# Side-chain replacements in a minibinder for a bacterial nucleotidyl transferase domain

The starting design was an 84-residue minibinder that laid its first helix, two loops and part of a sheet against a bacterial polymerase nucleotidyl transferase domain-containing protein. Every structure and outcome here was computed, so statements about binding are predictions with no measurements behind them.

Target sequence: MVPRGKIRRMAERIVERFAPQKVILLGSHARGDATADSDVDFLVVMPFSGSRLNLCIEIRKVLFGFGVPKDVMVLTPEEYEAYKDQPGTIAYPAAREGQVLYAA

Starting binder: DEEERDKLELAEIIALEEAVKLFKEAGLDPSKFFLFSVRHISEGDTYRFVFRFPTPSGDKVGIYVVLKRLSDSEFYVIEIYLVR

The binder's first helix ran from the target's Phe64–Gly67 loop along the target helix bearing Lys61, Arg60, Ile57 and Leu53. The following binder loop formed backbone hydrogen bonds with target Arg52 and Leu53, while the first strand and a later loop reached target Met73, Leu75 and Tyr83. Each mutant was compared with the parent sequence, the best design up to that point. Replacements always refer to the binder.

1. Phe23Gly removed a first-helix ring that rested on target Leu53. Predicted affinity decreased, and the replacement was dropped. The mutant could not be placed reliably on the target. Glycine leaves nothing to cover a leucine and tends to destabilize helices, either of which could explain the loss.

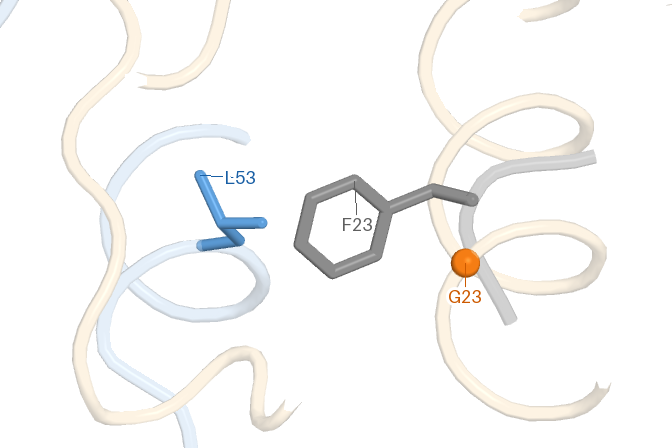
Phe23Gly beside target Leu53, with the old side chain in gray, the new one in orange and target residues in blue. Only one of the repeated predictions is pictured each time, with dashes for its possible hydrogen bonds; the text counts only contacts that most of the models share.

2. Arg5Val and Glu9His altered the start of that helix. Arg5 had hydrogen-bonded to the backbone of target Gly67, while Glu9 bonded to the same loop's backbone and formed a salt bridge with target Lys70. The pair ranked lower and was discarded. No dependable binding arrangement emerged; lost polar contacts were a plausible cause, though neither replacement was tested alone.

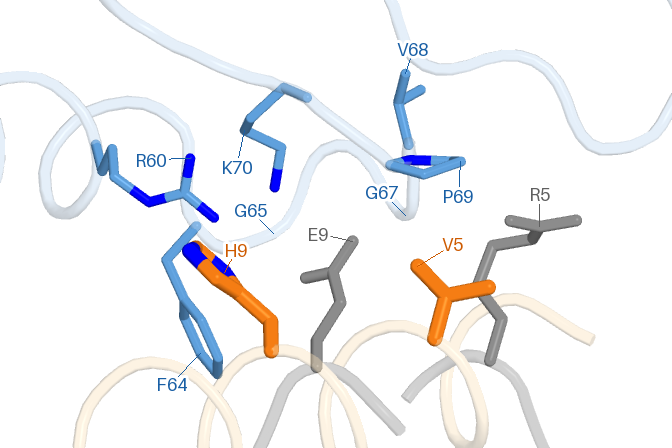
Glu9His and Arg5Val near target Phe64, Gly65, Gly67 and Lys70.

3. Pro56Phe replaced a loop proline lying against target Arg52, Leu75 and Tyr83. The predicted effect was positive, and this became the parent sequence. Phe56 kept the contacts with Leu75 and Tyr83, whose nonpolar surfaces probably suited a larger hydrophobic side chain. Other contacts shifted too, with binder Phe34 reaching target Leu75.

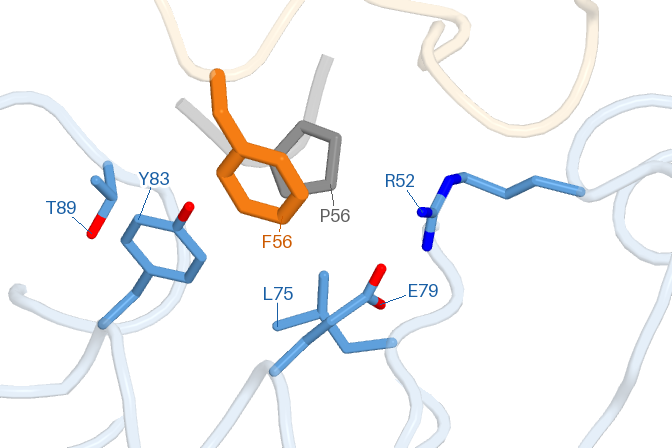
Pro56Phe with target Arg52, Leu75, Glu79 and Tyr83.

4. Pro30Thr changed the loop after the first helix, where proline touched target Ser51 and Leu53 and made a backbone hydrogen bond with target Arg52. Predicted affinity rose, and the replacement was kept. Threonine preserved those interactions and added a hydrogen bond to Ser51, the likely source of the gain.

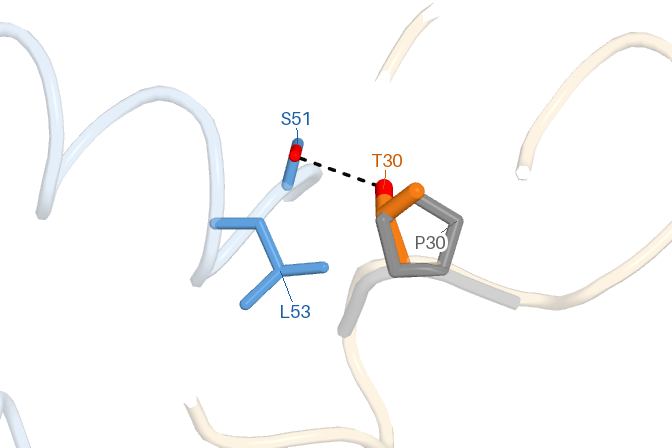
Pro30Thr next to target Ser51 and Leu53.

5. Phe34Leu shrank a first-strand residue that leaned on target Arg52 and Leu75. The mutant ranked far lower and was set aside. Its position on the target was uncertain, suggesting that this parent sequence relied on the ring's reach.

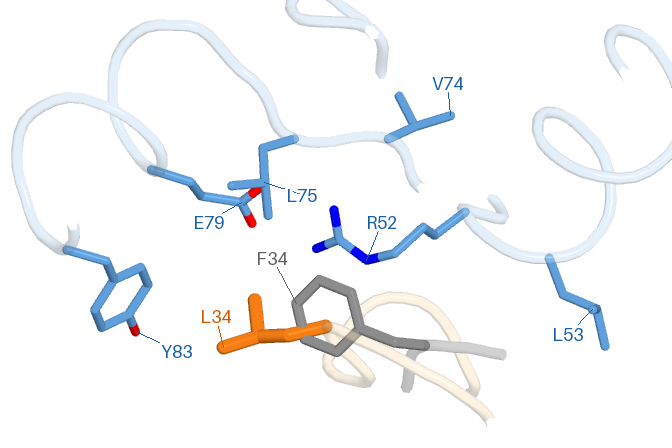
Phe34Leu among target Arg52, Leu53, Leu75 and Tyr83.

6. Glu17Asp shortened a helix residue that touched target Ile57 and paired with target Lys61, while Phe34Gly removed the ring beside target Arg52 and Leu75. Predicted affinity fell sharply, so neither was retained. No convincing complex was obtained. The missing ring may have been enough, but aspartate's shorter reach could have contributed.

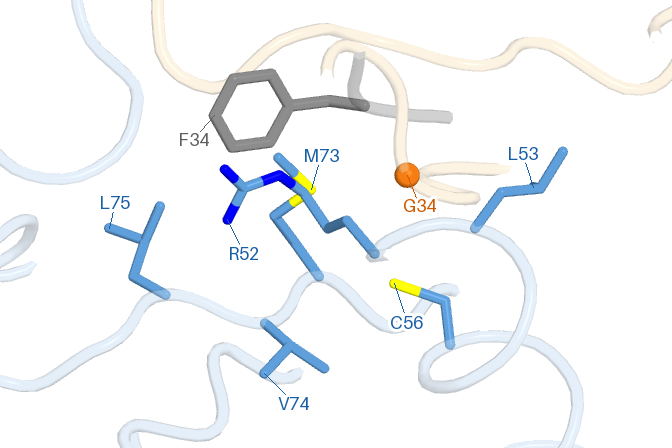
Phe34Gly with target Arg52, Met73 and Leu75.

7. Ile13Val trimmed a helix contact with target Lys61, and Phe53Tyr added a hydroxyl to a second-strand ring touching target Leu53. The combination was predicted to be strongly deleterious and was rejected. Its docking was unreliable. Reduced packing or a polar group in a greasy spot might have been responsible; the two could not be separated.

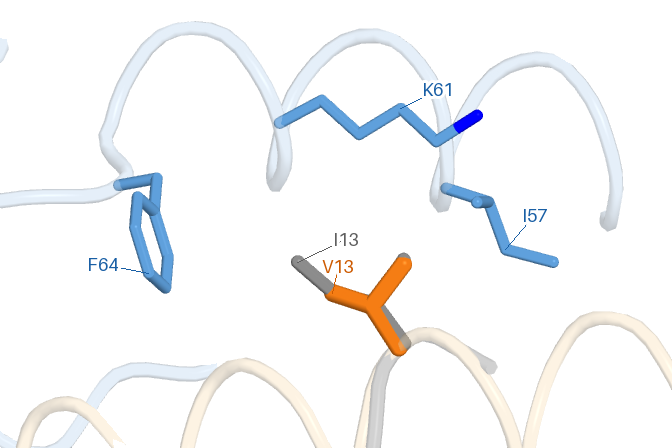
Ile13Val near target Ile57, Lys61 and Phe64.

8. Glu17Ile replaced the glutamate contacting target Ile57 and Lys61, and Thr30Asn replaced the threonine beside target Ser51, Arg52 and Leu53. The predicted effect was neutral, and the parent sequence stayed. Ile17 still touched Ile57 without the salt bridge, and Asn30 kept a hydrogen bond to Ser51 but lost the backbone bond to Arg52. The salt bridge therefore seemed dispensable in this combination.

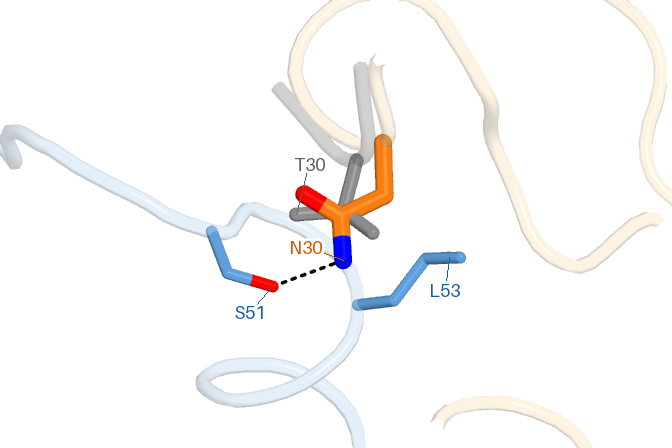
Thr30Asn beside target Ser51 and Leu53.

9. Lys24Arg changed a helix residue that grazed target Asn54, and Phe34Met changed the ring against target Arg52 and Leu75. Predicted affinity decreased, and both were dropped. Arg24 remained peripheral, while Met34 held Arg52 but lost Leu75. That loss offered a possible explanation, although the pairing left it unproven.

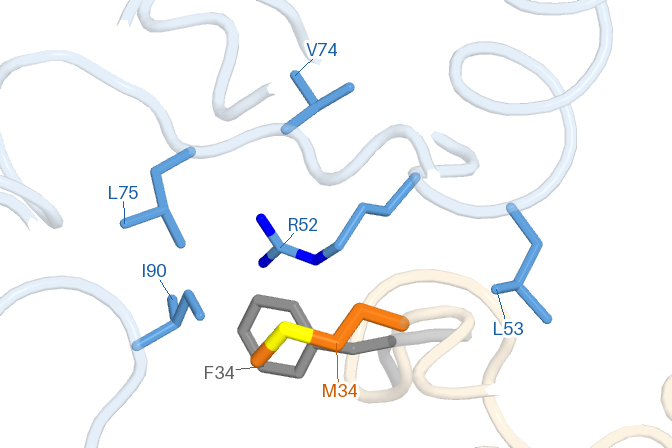
Phe34Met with target Arg52, Leu75 and Ile90.

10. Leu10Glu altered a helix residue just within reach of target Phe64. It came with Phe56Met, whose original ring now met target Leu75, Glu79, Tyr83 and Thr89. The mutant ranked about level and was not adopted. Glu10 settled against Phe64, and Met56 retained Tyr83 and Thr89, perhaps because methionine still offered a sizable nonpolar surface.

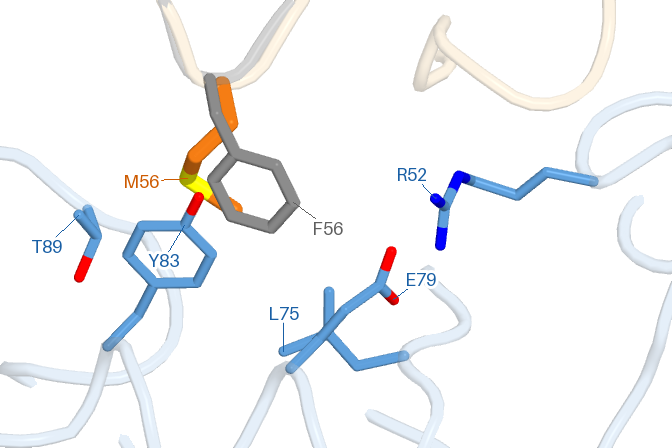
Phe56Met among target Leu75, Glu79, Tyr83 and Thr89.

11. Glu9Phe replaced the acid touching target Phe64 and Lys70, while Val20Lys put a charge on a helix position covering target Leu53 and Ile57. The predicted effect was negative, leaving the parent sequence in place. Phe9 lay against target Arg60, Phe64 and Lys70, and Lys20 added a hydrogen bond to target Asn54. These gains may not have repaid the lost Lys70 salt bridge or the cost of a charge beside hydrophobic residues.

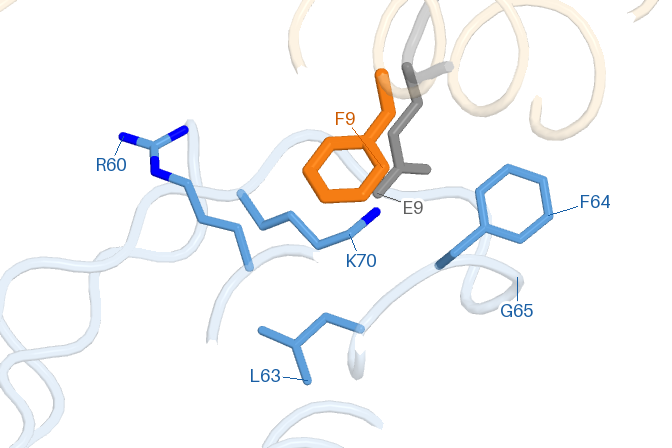
Glu9Phe near target Arg60, Phe64 and Lys70.

12. Pro54Lys changed a second-strand residue with no persistent target contact. Predicted affinity increased, and this mutant became the parent sequence. Lys54 only brushed target Gly88, and binder Phe34 now rested on target Met73. Direct contacts explained little; removing proline may have let the strand adopt a better shape.

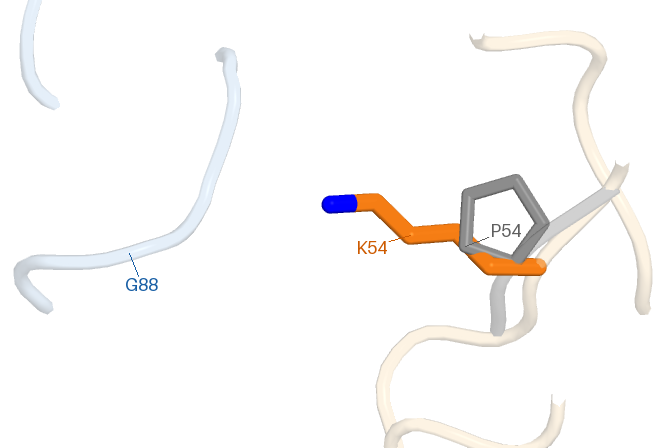
Pro54Lys beside target Gly88.

13. Asp6Leu replaced a helix residue that skimmed target Phe64, and Phe34Leu replaced the ring now touching target Met73. Together they were predicted to be beneficial, and both were carried forward. Leu6 lay against target Gly65, Leu34 met target Arg52, and binder Glu9 regained a hydrogen bond to the backbone of target Gly67. Phe34Leu alone had ranked far lower in mutant 5, so either Leu6 compensated or Lys54 had changed what position 34 needed.

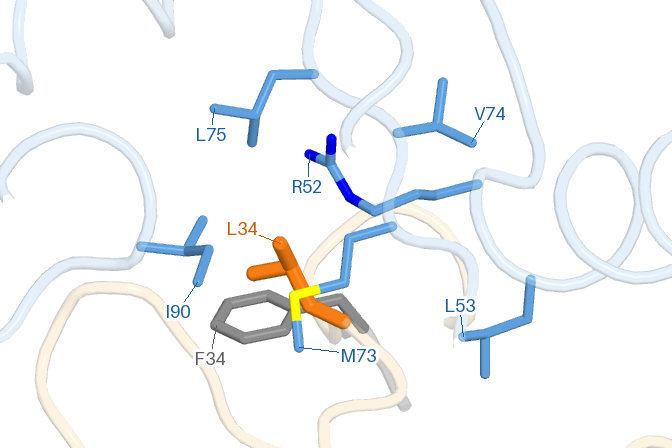
Phe34Leu with target Arg52, Met73 and Leu75.

14. Leu35Ala shortened a first-strand residue in light contact with target Leu53, Cys56, Arg60, Val72 and Met73. Predicted affinity fell steeply, and leucine was retained. Ala35 touched Met73, but binder Thr30 lost its backbone bonds to target Arg52 and Leu53 as binder Phe33 moved against them. Leucine had apparently helped hold this region in position.

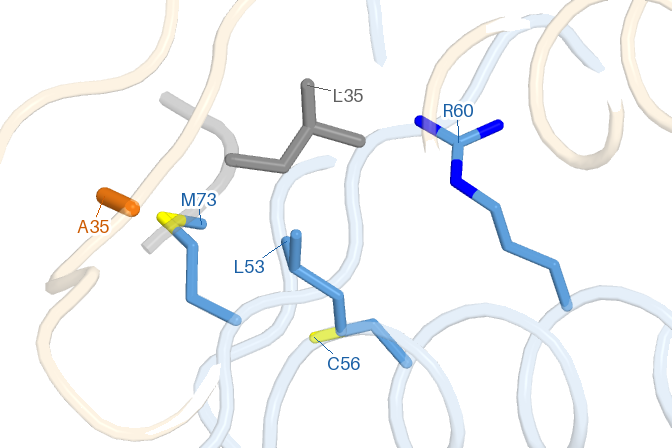
Leu35Ala among target Leu53, Cys56, Arg60 and Met73.

15. Phe33Trp enlarged a loop residue at the fringe of target Arg52 and Leu53. Predicted affinity was essentially unchanged, so the parent sequence stood. Tryptophan stayed just as marginal, which probably explained the tolerance, although binder Lys54 gained a hydrogen bond to the backbone of target Gly88.

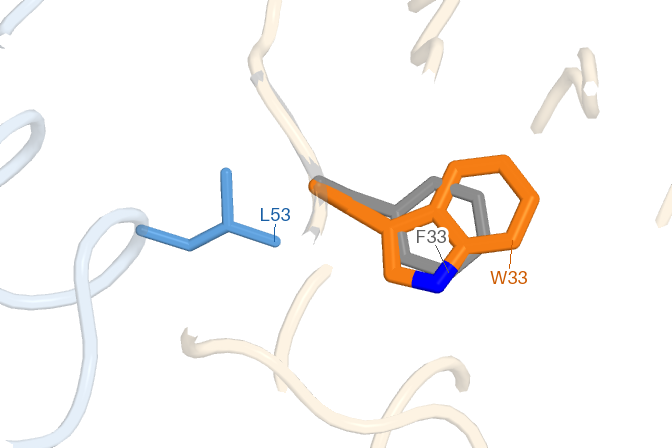
Phe33Trp near target Leu53.

16. Ser73Leu changed a loop residue that made no lasting contact with the target. It was predicted to be neutral and was not kept. Leucine also stayed clear of the interface, presumably leaving its extra hydrophobic surface unused.

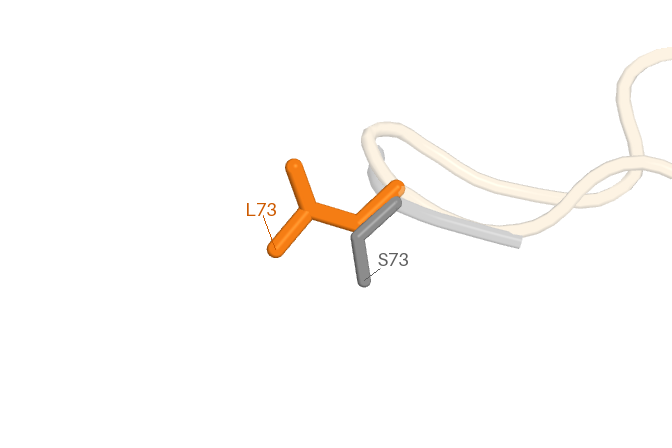
Ser73Leu, with no target residue close enough to be drawn.

17. Lys24Leu replaced the lysine skirting target Asn54, and Leu35Tyr enlarged the residue loosely surrounded by target Leu53, Cys56, Arg60, Val72 and Met73. The mutant ranked much lower and was discarded. Leu24 made no sustained contact, Tyr35 touched Met73, and the binder helix lost packing against target Ile57 and Lys61. Binder Phe33 shifted as it had with Ala35, hinting that position 35 needed a particular size, though Leu24 may have shared the blame.

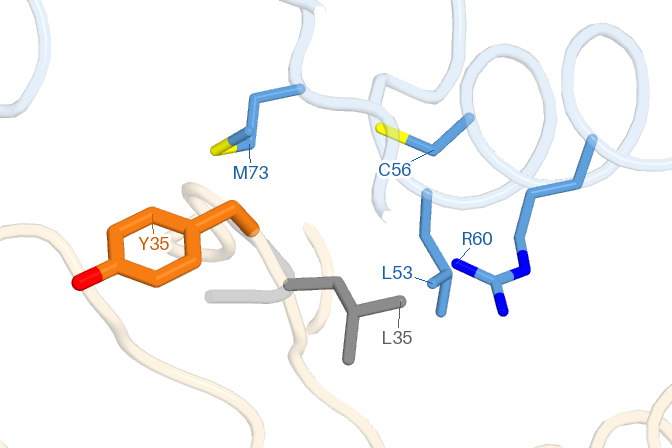
Leu35Tyr with target Leu53, Cys56, Arg60 and Met73.

18. Phe56Met, this time alone, replaced the ring against target Leu75, Glu79 and Tyr83. The ranking hardly moved, and phenylalanine stayed. Met56 contacted target Tyr83 and Thr89, supporting the inference that this site accepted a large nonpolar group without requiring a ring.

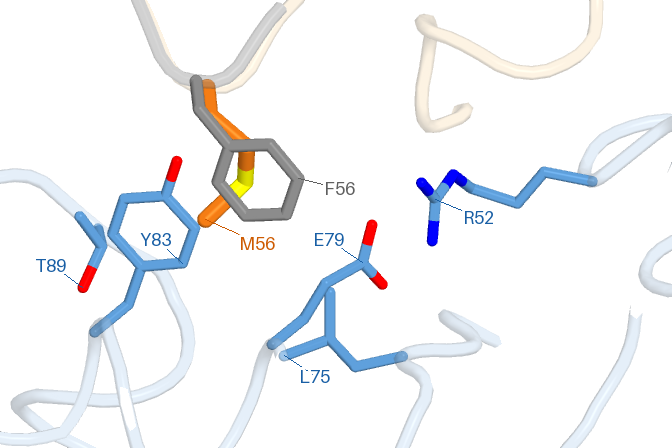
Phe56Met beside target Leu75, Glu79, Tyr83 and Thr89.

19. Leu34Ala cut back the strand residue resting on target Arg52. Predicted affinity decreased, and the replacement was rejected. Ala34 touched target Met73 instead, probably being too short to cover the arginine.

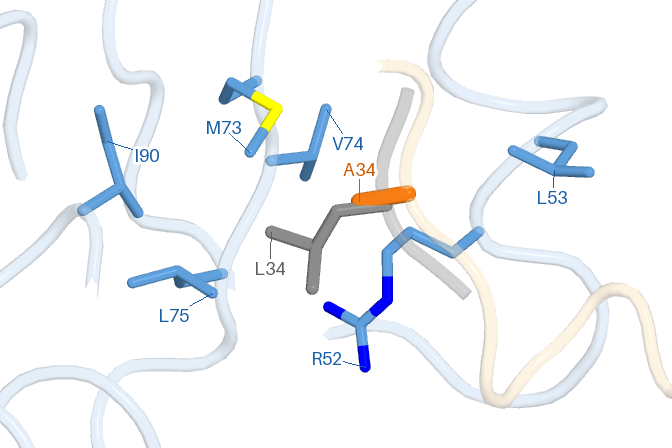
Leu34Ala near target Arg52, Met73 and Leu75.

The best design was mutant 13, which carried Asp6Leu, Pro30Thr, Phe34Leu, Pro54Lys and Pro56Phe. It ranked far above the starting design, and its interface was predicted with confidence.

Final binder: DEEERLKLELAEIIALEEAVKLFKEAGLDTSKFLLFSVRHISEGDTYRFVFRFKTFSGDKVGIYVVLKRLSDSEFYVIEIYLVR

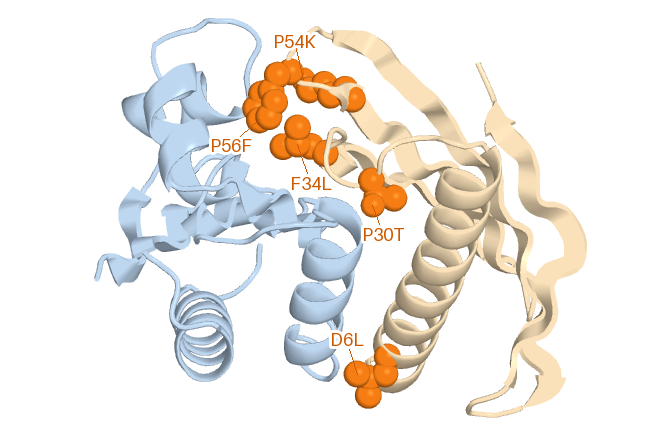
The final complex, with the target in pale blue, the binder in pale orange and side chains differing from the start as orange spheres.

Against this target, the predictions favored hydrophobic cover for its Leu53 and Ile57, supplied by binder Leu16, Val20, Phe23 and Phe53. Binder Glu9, Glu12 and Glu17 complemented target Lys70, Arg60 and Lys61, respectively; both mutants lacking Glu9 ranked lower, though each carried a second replacement. The predictions also favored a small hydrogen-bonding residue at binder position 30 for target Ser51, a large nonpolar one at 56 for target Tyr83, and lysine over proline at 54. Position 34 appeared to need hydrophobic bulk, with the choice of phenylalanine or leucine depending on the rest of the sequence, and position 35 did best with leucine. The predictions argued against stripping binder positions 23, 34 or 35 down to glycine or alanine, and showed no reward for extra bulk at 33 or 73.